The target is a MYND-type domain-containing protein.

Target sequence: MACCSVCKKSEPGVSLKRCAKCLSGSYCSRECQKNDWKHHKKVCGKGSSASPQATASSGSPPKGLDQPIPDPFTRLDNRKYLHNRPEKDVYRLLIDCYRLRVEDMYKLEGEMMEDSLYSGAEDGLAGFQEFIAKMSAKKGLLPSWWTPEKQTECEEFGMNSPEQNLKSATDKAGIIEHYGDSQFPMQLRMLGEAVYGKAPGGGDGTAMRKMLASMEAGGMDGMATTMFDASRFR

Starting minibinder sequence: MSLSLEEKIKKLAKNYSYKEESSDGIKTLMFYEEDGSLVMRVIIEDDMVTFYFPEQNALFIADEDDFDLMEEVIRYLI

Predicted starting complex, target first:
């Protein structure tokens, strides 16, 4: 007779639930699953034949930036994501944030952003200039050294860079490959929310951002799966 | 007129290929990148929905009252 791994209640009096990662475990309730998680997370996925082979290493050294920063989600929550970075890294992030936003609006909402490659523009320069204008209207998002002269440098960088090029599109896969970090699209998506006032396709990502910042403050274990109870973030 | 939870999830992930399995009153949706990598697995049971995002190594436990939040999570992670 199958029973809950925590409280030992059995069918038919309870409906047993499985871990969505390893498809193992039996729990009578969300509470029992959460109570077992600190134990189960240490063994979750070991010996599981249902897991796809993951090729991405979340622990790989960051790339694509001259100086990667610690605690990016904490910095996003504090509106300091672009601060204390080399100028060229700021340029890279701004261009890729814009390019990913254009892709996301099309892929998720079918929207062709004005003055973008998807709307028939020859390049992304005009759309990028509008993106920077929106960002400038948000106090504190741009670093204090940002000036019209630096914006011109950034635009020239984006028109000539082989990697952050305003004449070409990017997508989630391209961002992950370039920066070597499966969480990097989420960083850029959250930066874009700060600029446009909403998540890609609508909505408010505040709860998600605060959750990730809290996890950074608590010392993230990159090997262990993190479990969230969505009801705590209503 | 509102969409079912399953329909809302499929709409959010419309540009991903997916597989659907049903067994013992449990419905599982699995969404894949073009290279076959799993992006999201959703297990729907009674009033409980569980989301697994392999790239972020994160699990979310939700019910239908949580779906507005989960919609935002899905948008950020897929």

All the structures and binding outcomes here are computed predictions, and none has been measured.

In the binder's fifth strand, N57 hydrogen-bonds to target T225, L59 rests against target A20, K21, W37, T225 and M227, and F60 meets target M211 and F228. In its second helix, L77 touches target M186 and M208. How does a candidate with N57V, L59V, F60Y and L77A compare with the starting design?

Prediction: It falls short, and the starting design remains the current lead. It has no reliable placement on the target, so no single replacement can be blamed.

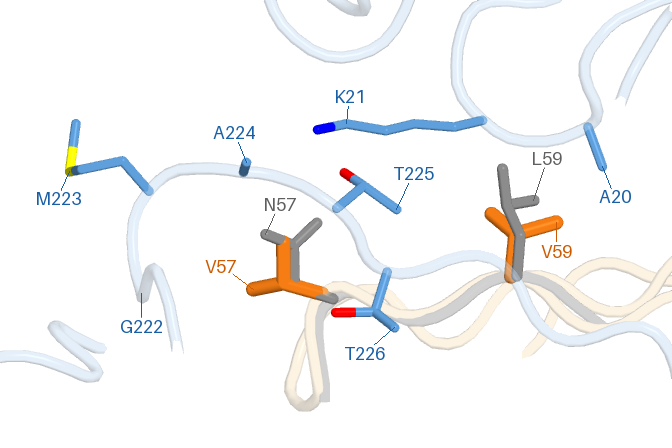
L59V and N57V, overlaid on the earlier pose near target A20, K21 and T225, with old side chains gray, new ones orange and target residues blue. These views use one predicted model apiece and draw its polar contacts as dashes; the text follows the consensus of the predictions, so the two can differ.

Binder Y76, in the second helix, lies among target R189, M190, A199, P200 and G205 and hydrogen-bonds to E193. Would Y76F be worth keeping?

Prediction: Yes, modelled binding improves, and Y76F is carried forward. The ring gives up the E193 bond and P200 contact but reaches target M208, while binder D65 gains a salt bridge to target R234. This methionine-lined site probably suits a ring without a hydroxyl.

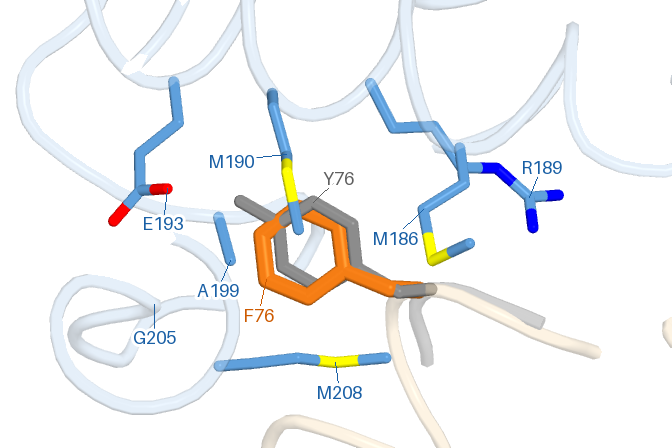
Y76F among target R189, M190, E193 and M208.

Binder Y52, in the fourth strand, leans on target A20 and K21. Is binding better after Y52W, or not?

Prediction: No better; expected binding is about the same, and Y52 stays. The larger ring keeps both neighbors and adds target T225, but other contacts go, including binder N57's hydrogen bond to target K21. Gains and losses may cancel.

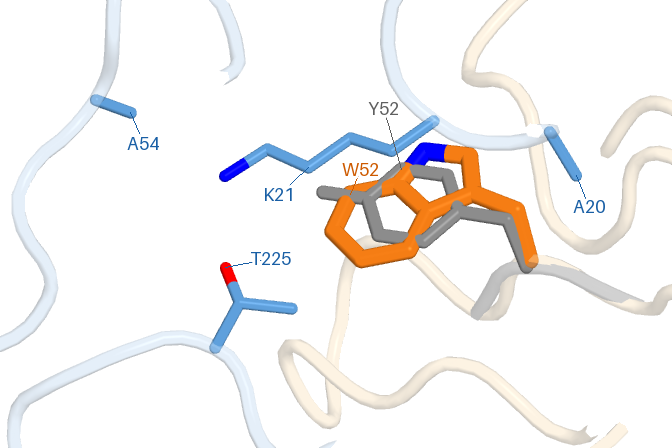
Y52W beside target A20, K21 and T225.

Binder E72, in the second helix, sits against target G203 and D204. How does E72Q compare with the current lead?

Prediction: It comes out ahead and is kept. The glutamine hydrogen-bonds to the backbone of target D204 and M208. The binder shifts, its K14 pairing with target E109 and its E33 parting from target K172. A neutral amide plausibly helps by donating hydrogen bonds and removing repulsion from the nearby aspartate.

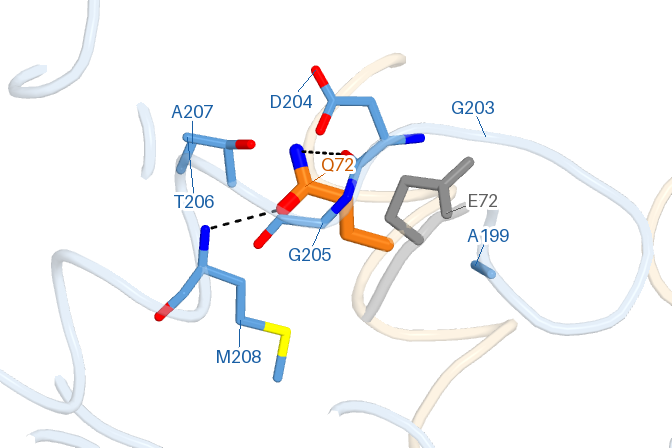
E72Q beside target D204, G205 and M208.

Binder loop residue N15 hydrogen-bonds to the backbone of target K107 and L108, as binder Q72 does to target D204 and M208. Would N15E with Q72N be worth adopting?

Prediction: No, computed binding declines sharply, and both are dropped. No dependable complex emerges. Asparagine may be too short for glutamine's bonds, and glutamate cannot donate to a backbone carbonyl, but their effects cannot be separated.

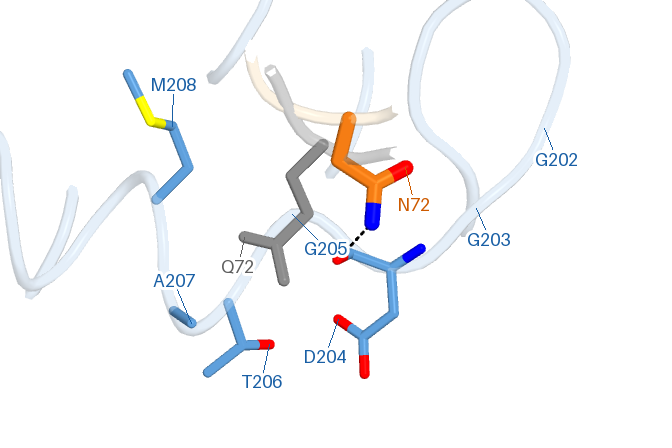
Q72N near target D204, G205 and M208.

The binder's terminal I78 touches target L108, and in the starting design its backbone bonds to target K172 and R189. Is binding better after I78R?

Prediction: No, it is expected to be far worse, and the current lead stands. Losing a hydrophobic contact might matter in this sequence context, but without a trustworthy bound structure the cause is unclear.

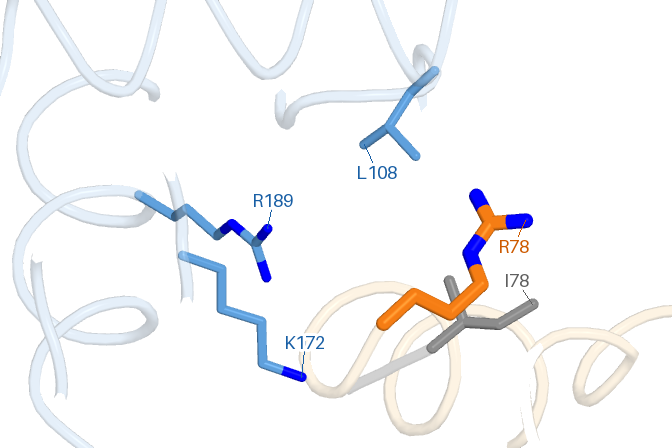
I78R near target L108, K172 and R189.

Binder M48, in the fourth strand, now touches target K34 and W37. Binder L77 meets target M186 and bonds through its backbone to target K172. How does M48E with L77N compare with the current lead?

Prediction: It outperforms the lead, and both replacements stay. The glutamate forms salt bridges to target K17 and R30, while the asparagine preserves leucine's contacts. The binder shifts, bringing its R41, I43 and T50 against target A20 and breaking its E45 salt bridges to target R30 and K34. Matching this basic patch may explain the gain, though neither replacement is tested alone.

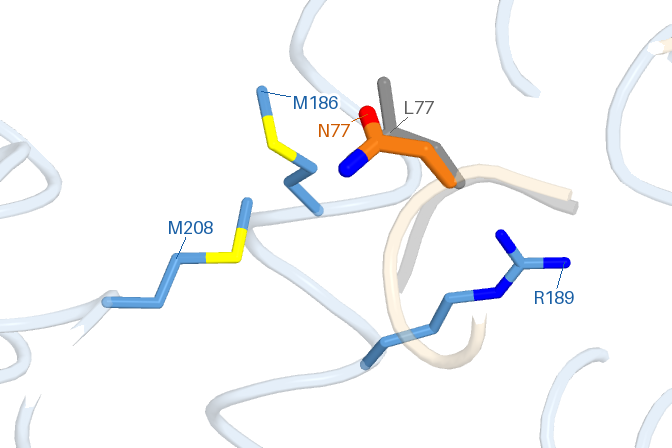
L77N beside target M186, R189 and M208.

Binder D63, at the end of the fifth strand, forms salt bridges with target R30 and R234. Would D63H be worth keeping?

Prediction: Not especially; modelled binding barely changes, and the lead is unaltered. The histidine only grazes target S231, while binder F60 picks up target M186. Those salt bridges apparently add little, perhaps because water competes for the charges.

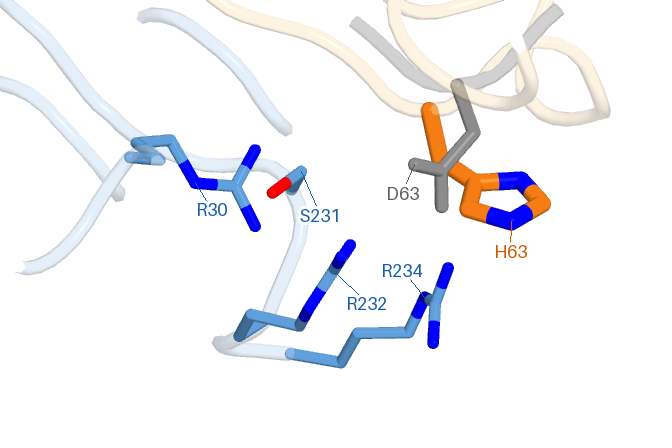
D63H near target R30, S231 and R234.

On the binder, first-strand S22 has no lasting target contact, L59 lies against target A20 and M227, A62 brushes target S231, and I78 touches target L108. Is binding better after S22E, L59I, A62V and I78R together?

Prediction: Better, yes, and this candidate becomes the current lead. Binder I59 touches target T225 and M227 and keeps the backbone pairing, while binder E22 and V62 make no persistent contact. Binder R78 retains target L108, forms a salt bridge with E109 and hydrogen-bonds to the backbone of P200. Since I78R alone fares badly on an earlier lead, its value seems to depend on the surrounding sequence or pose.

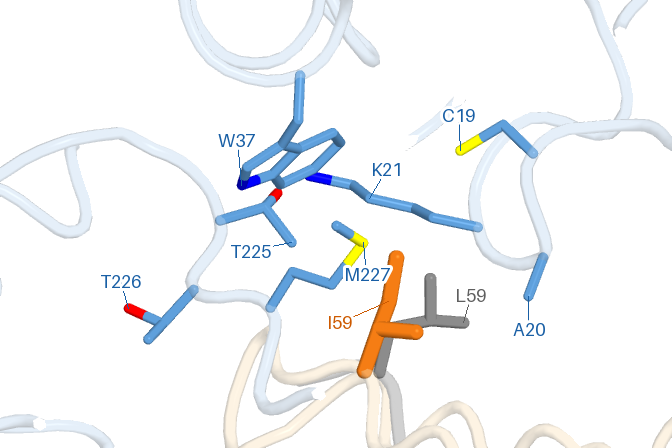
L59I among target A20, T225 and M227.

Binder I61, in the fifth strand, touches target R30 and M227 and pairs its backbone with target F228 and A230. How does I61L compare in affinity?

Prediction: It closely matches the current lead, so I61 stays. Leucine makes the same contacts, suggesting that either branching pattern fits here.

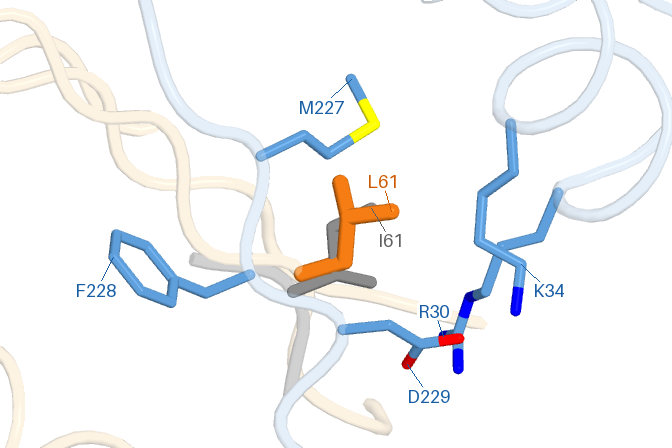
I61L beside target R30, M227 and F228.

Binder loop residue E55 forms a salt bridge with target K172, and binder I59 meets target T225 and M227. In the binder's second helix, E71 skims target G203 and F76 nestles among target R189, M190 and M208. Would E55A, I59L, E71F and F76Q be worth adopting?

Prediction: No, computed binding falls steeply, and all four are discarded. The candidate finds no convincing position on the target. Removing the aromatic ring from its site is a plausible cause, but the other replacements could contribute.

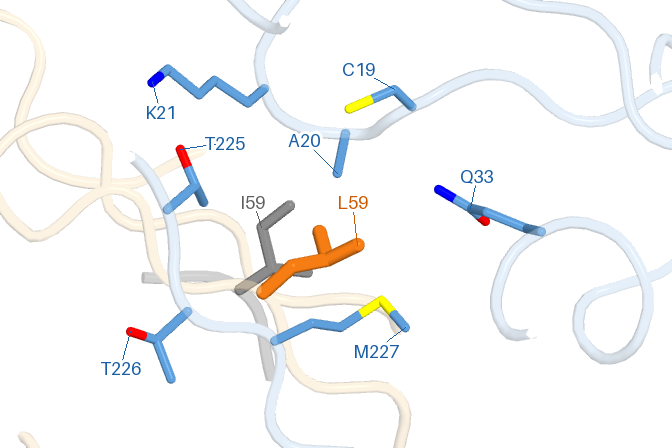
I59L, overlaid on the earlier pose near target K21, T225 and M227.

Binder E45, in a loop, pairs with target K17 and R30, and binder E48 also pairs with R30. Binder N57 hydrogen-bonds to target K21 and A224 through T226, while binder F60 touches target M186, M208, M211 and F228. Is binding better after E45N, E48T, N57L and F60W?

Prediction: No, it is expected to be worse, and the lead holds. The first three new residues all lose steady contact. The tryptophan keeps target M186 and M208 but trades M211 and F228 for L212. Lost salt bridges and hydrogen bonds probably contribute, in unknown shares.

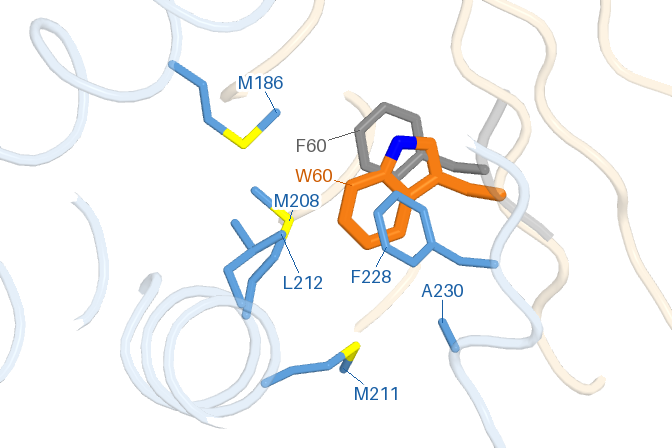
F60W among target M186, M208, L212 and F228.

Binder I43, in the third strand, rests on target A20. How does I43T measure up to the current lead?

Prediction: It comes out about level, and I43 stays. The threonine loses that contact as the binder shifts, binder R41 lets go of target A20, K21 and L23, and binder Q56 gains target S182. This strand's contacts appear dispensable.

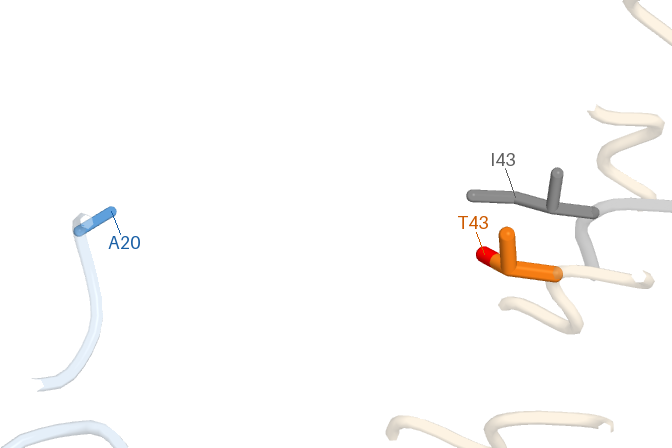
I43T near target A20.

Binder N15 bonds to the backbone of target K107 and touches L108. The binder's E55 pairs with target K172 and touches A173, its D63 lies against target S231, and its second-helix L69 meets target M208. Would N15A, E55L, D63H and L69M be worth keeping?

Prediction: Yes, modelled binding improves, and all four are kept. The alanine retains target L108, the leucine covers target K172, A173 and I176, and the methionine spans target A207, M208 and A230. The histidine hydrogen-bonds to target R234, which loses its salt bridge to binder D66. Broader nonpolar contact may be the reason, though the gain belongs to the group.

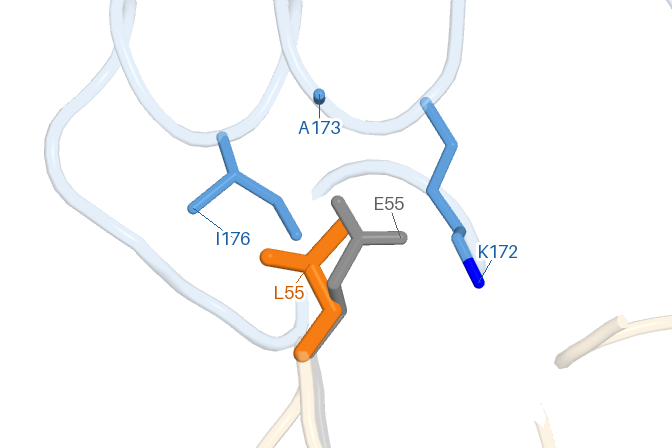
E55L beside target K172, A173 and I176.

Binder loop residue D47 pairs with target K17. The binder's I59 touches target K21, T225 and M227, its V62 brushes target A230 and S231, and its R78 engages target L108, E109 and P200. Is binding better after D47E, I59L, V62M and R78E?

Prediction: No, it is computed to be much worse, and none is kept. Binder L59 preserves the backbone pairing and M62 remains marginal, but binder E47 loses target K17, and binder E78 loses target E109 and P200. Placing a negative charge near E109 is a likely contributor, although it is not isolated.

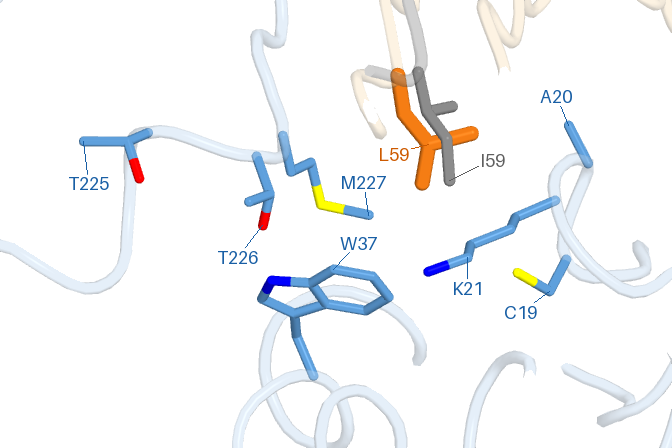
I59L among target A20, W37 and M227.

The best design overall carries N15A, S22E, M48E, E55L, L59I, A62V, D63H, L69M, E72Q, Y76F, L77N and I78R. It is predicted to bind far better than the start, with a confidently modelled interface.

Its sequence: MSLSLEEKIKKLAKAYSYKEEESDGIKTLMFYEEDGSLVMRVIIEDDEVTFYFPLQNAIFIVHEDDFDMMEQVIRFNR

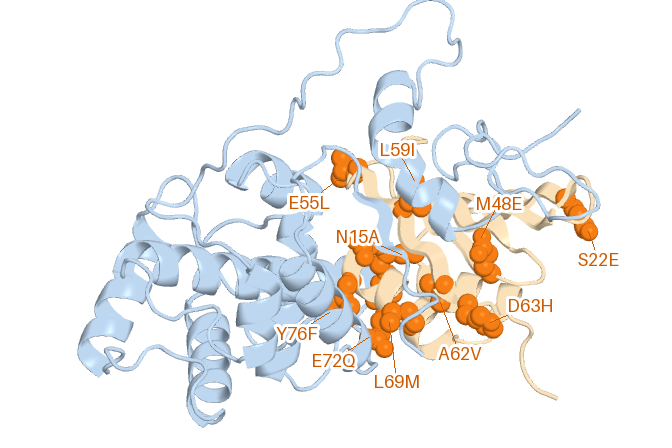
The whole final complex, with the target pale blue, the binder pale orange and side chains that differ from the start as orange spheres.

What, then, does this target want? The predictions favor a binder strand at positions 57 to 61 that pairs with the backbone of target T226 to S231, with a hydrogen-bonding asparagine at 57, branched hydrophobic residues at 59 and 61, and phenylalanine at 60. In the binder's helix they favor glutamine at 72 and phenylalanine at 76, the two gains shown by single replacements.

With less certainty, they favor acidic binder residues at 45, 47 and 48 facing target K17 and R30, nonpolar ones at 55 and 69, and arginines at 75 and, in a suitable context, 78 facing target E109. Binder positions 43, 52 and 63 tolerate some change. The predictions disfavor combinations that strip the acidic patch, shorten the amide at 72, remove the ring at 76 or put a negative charge at 78.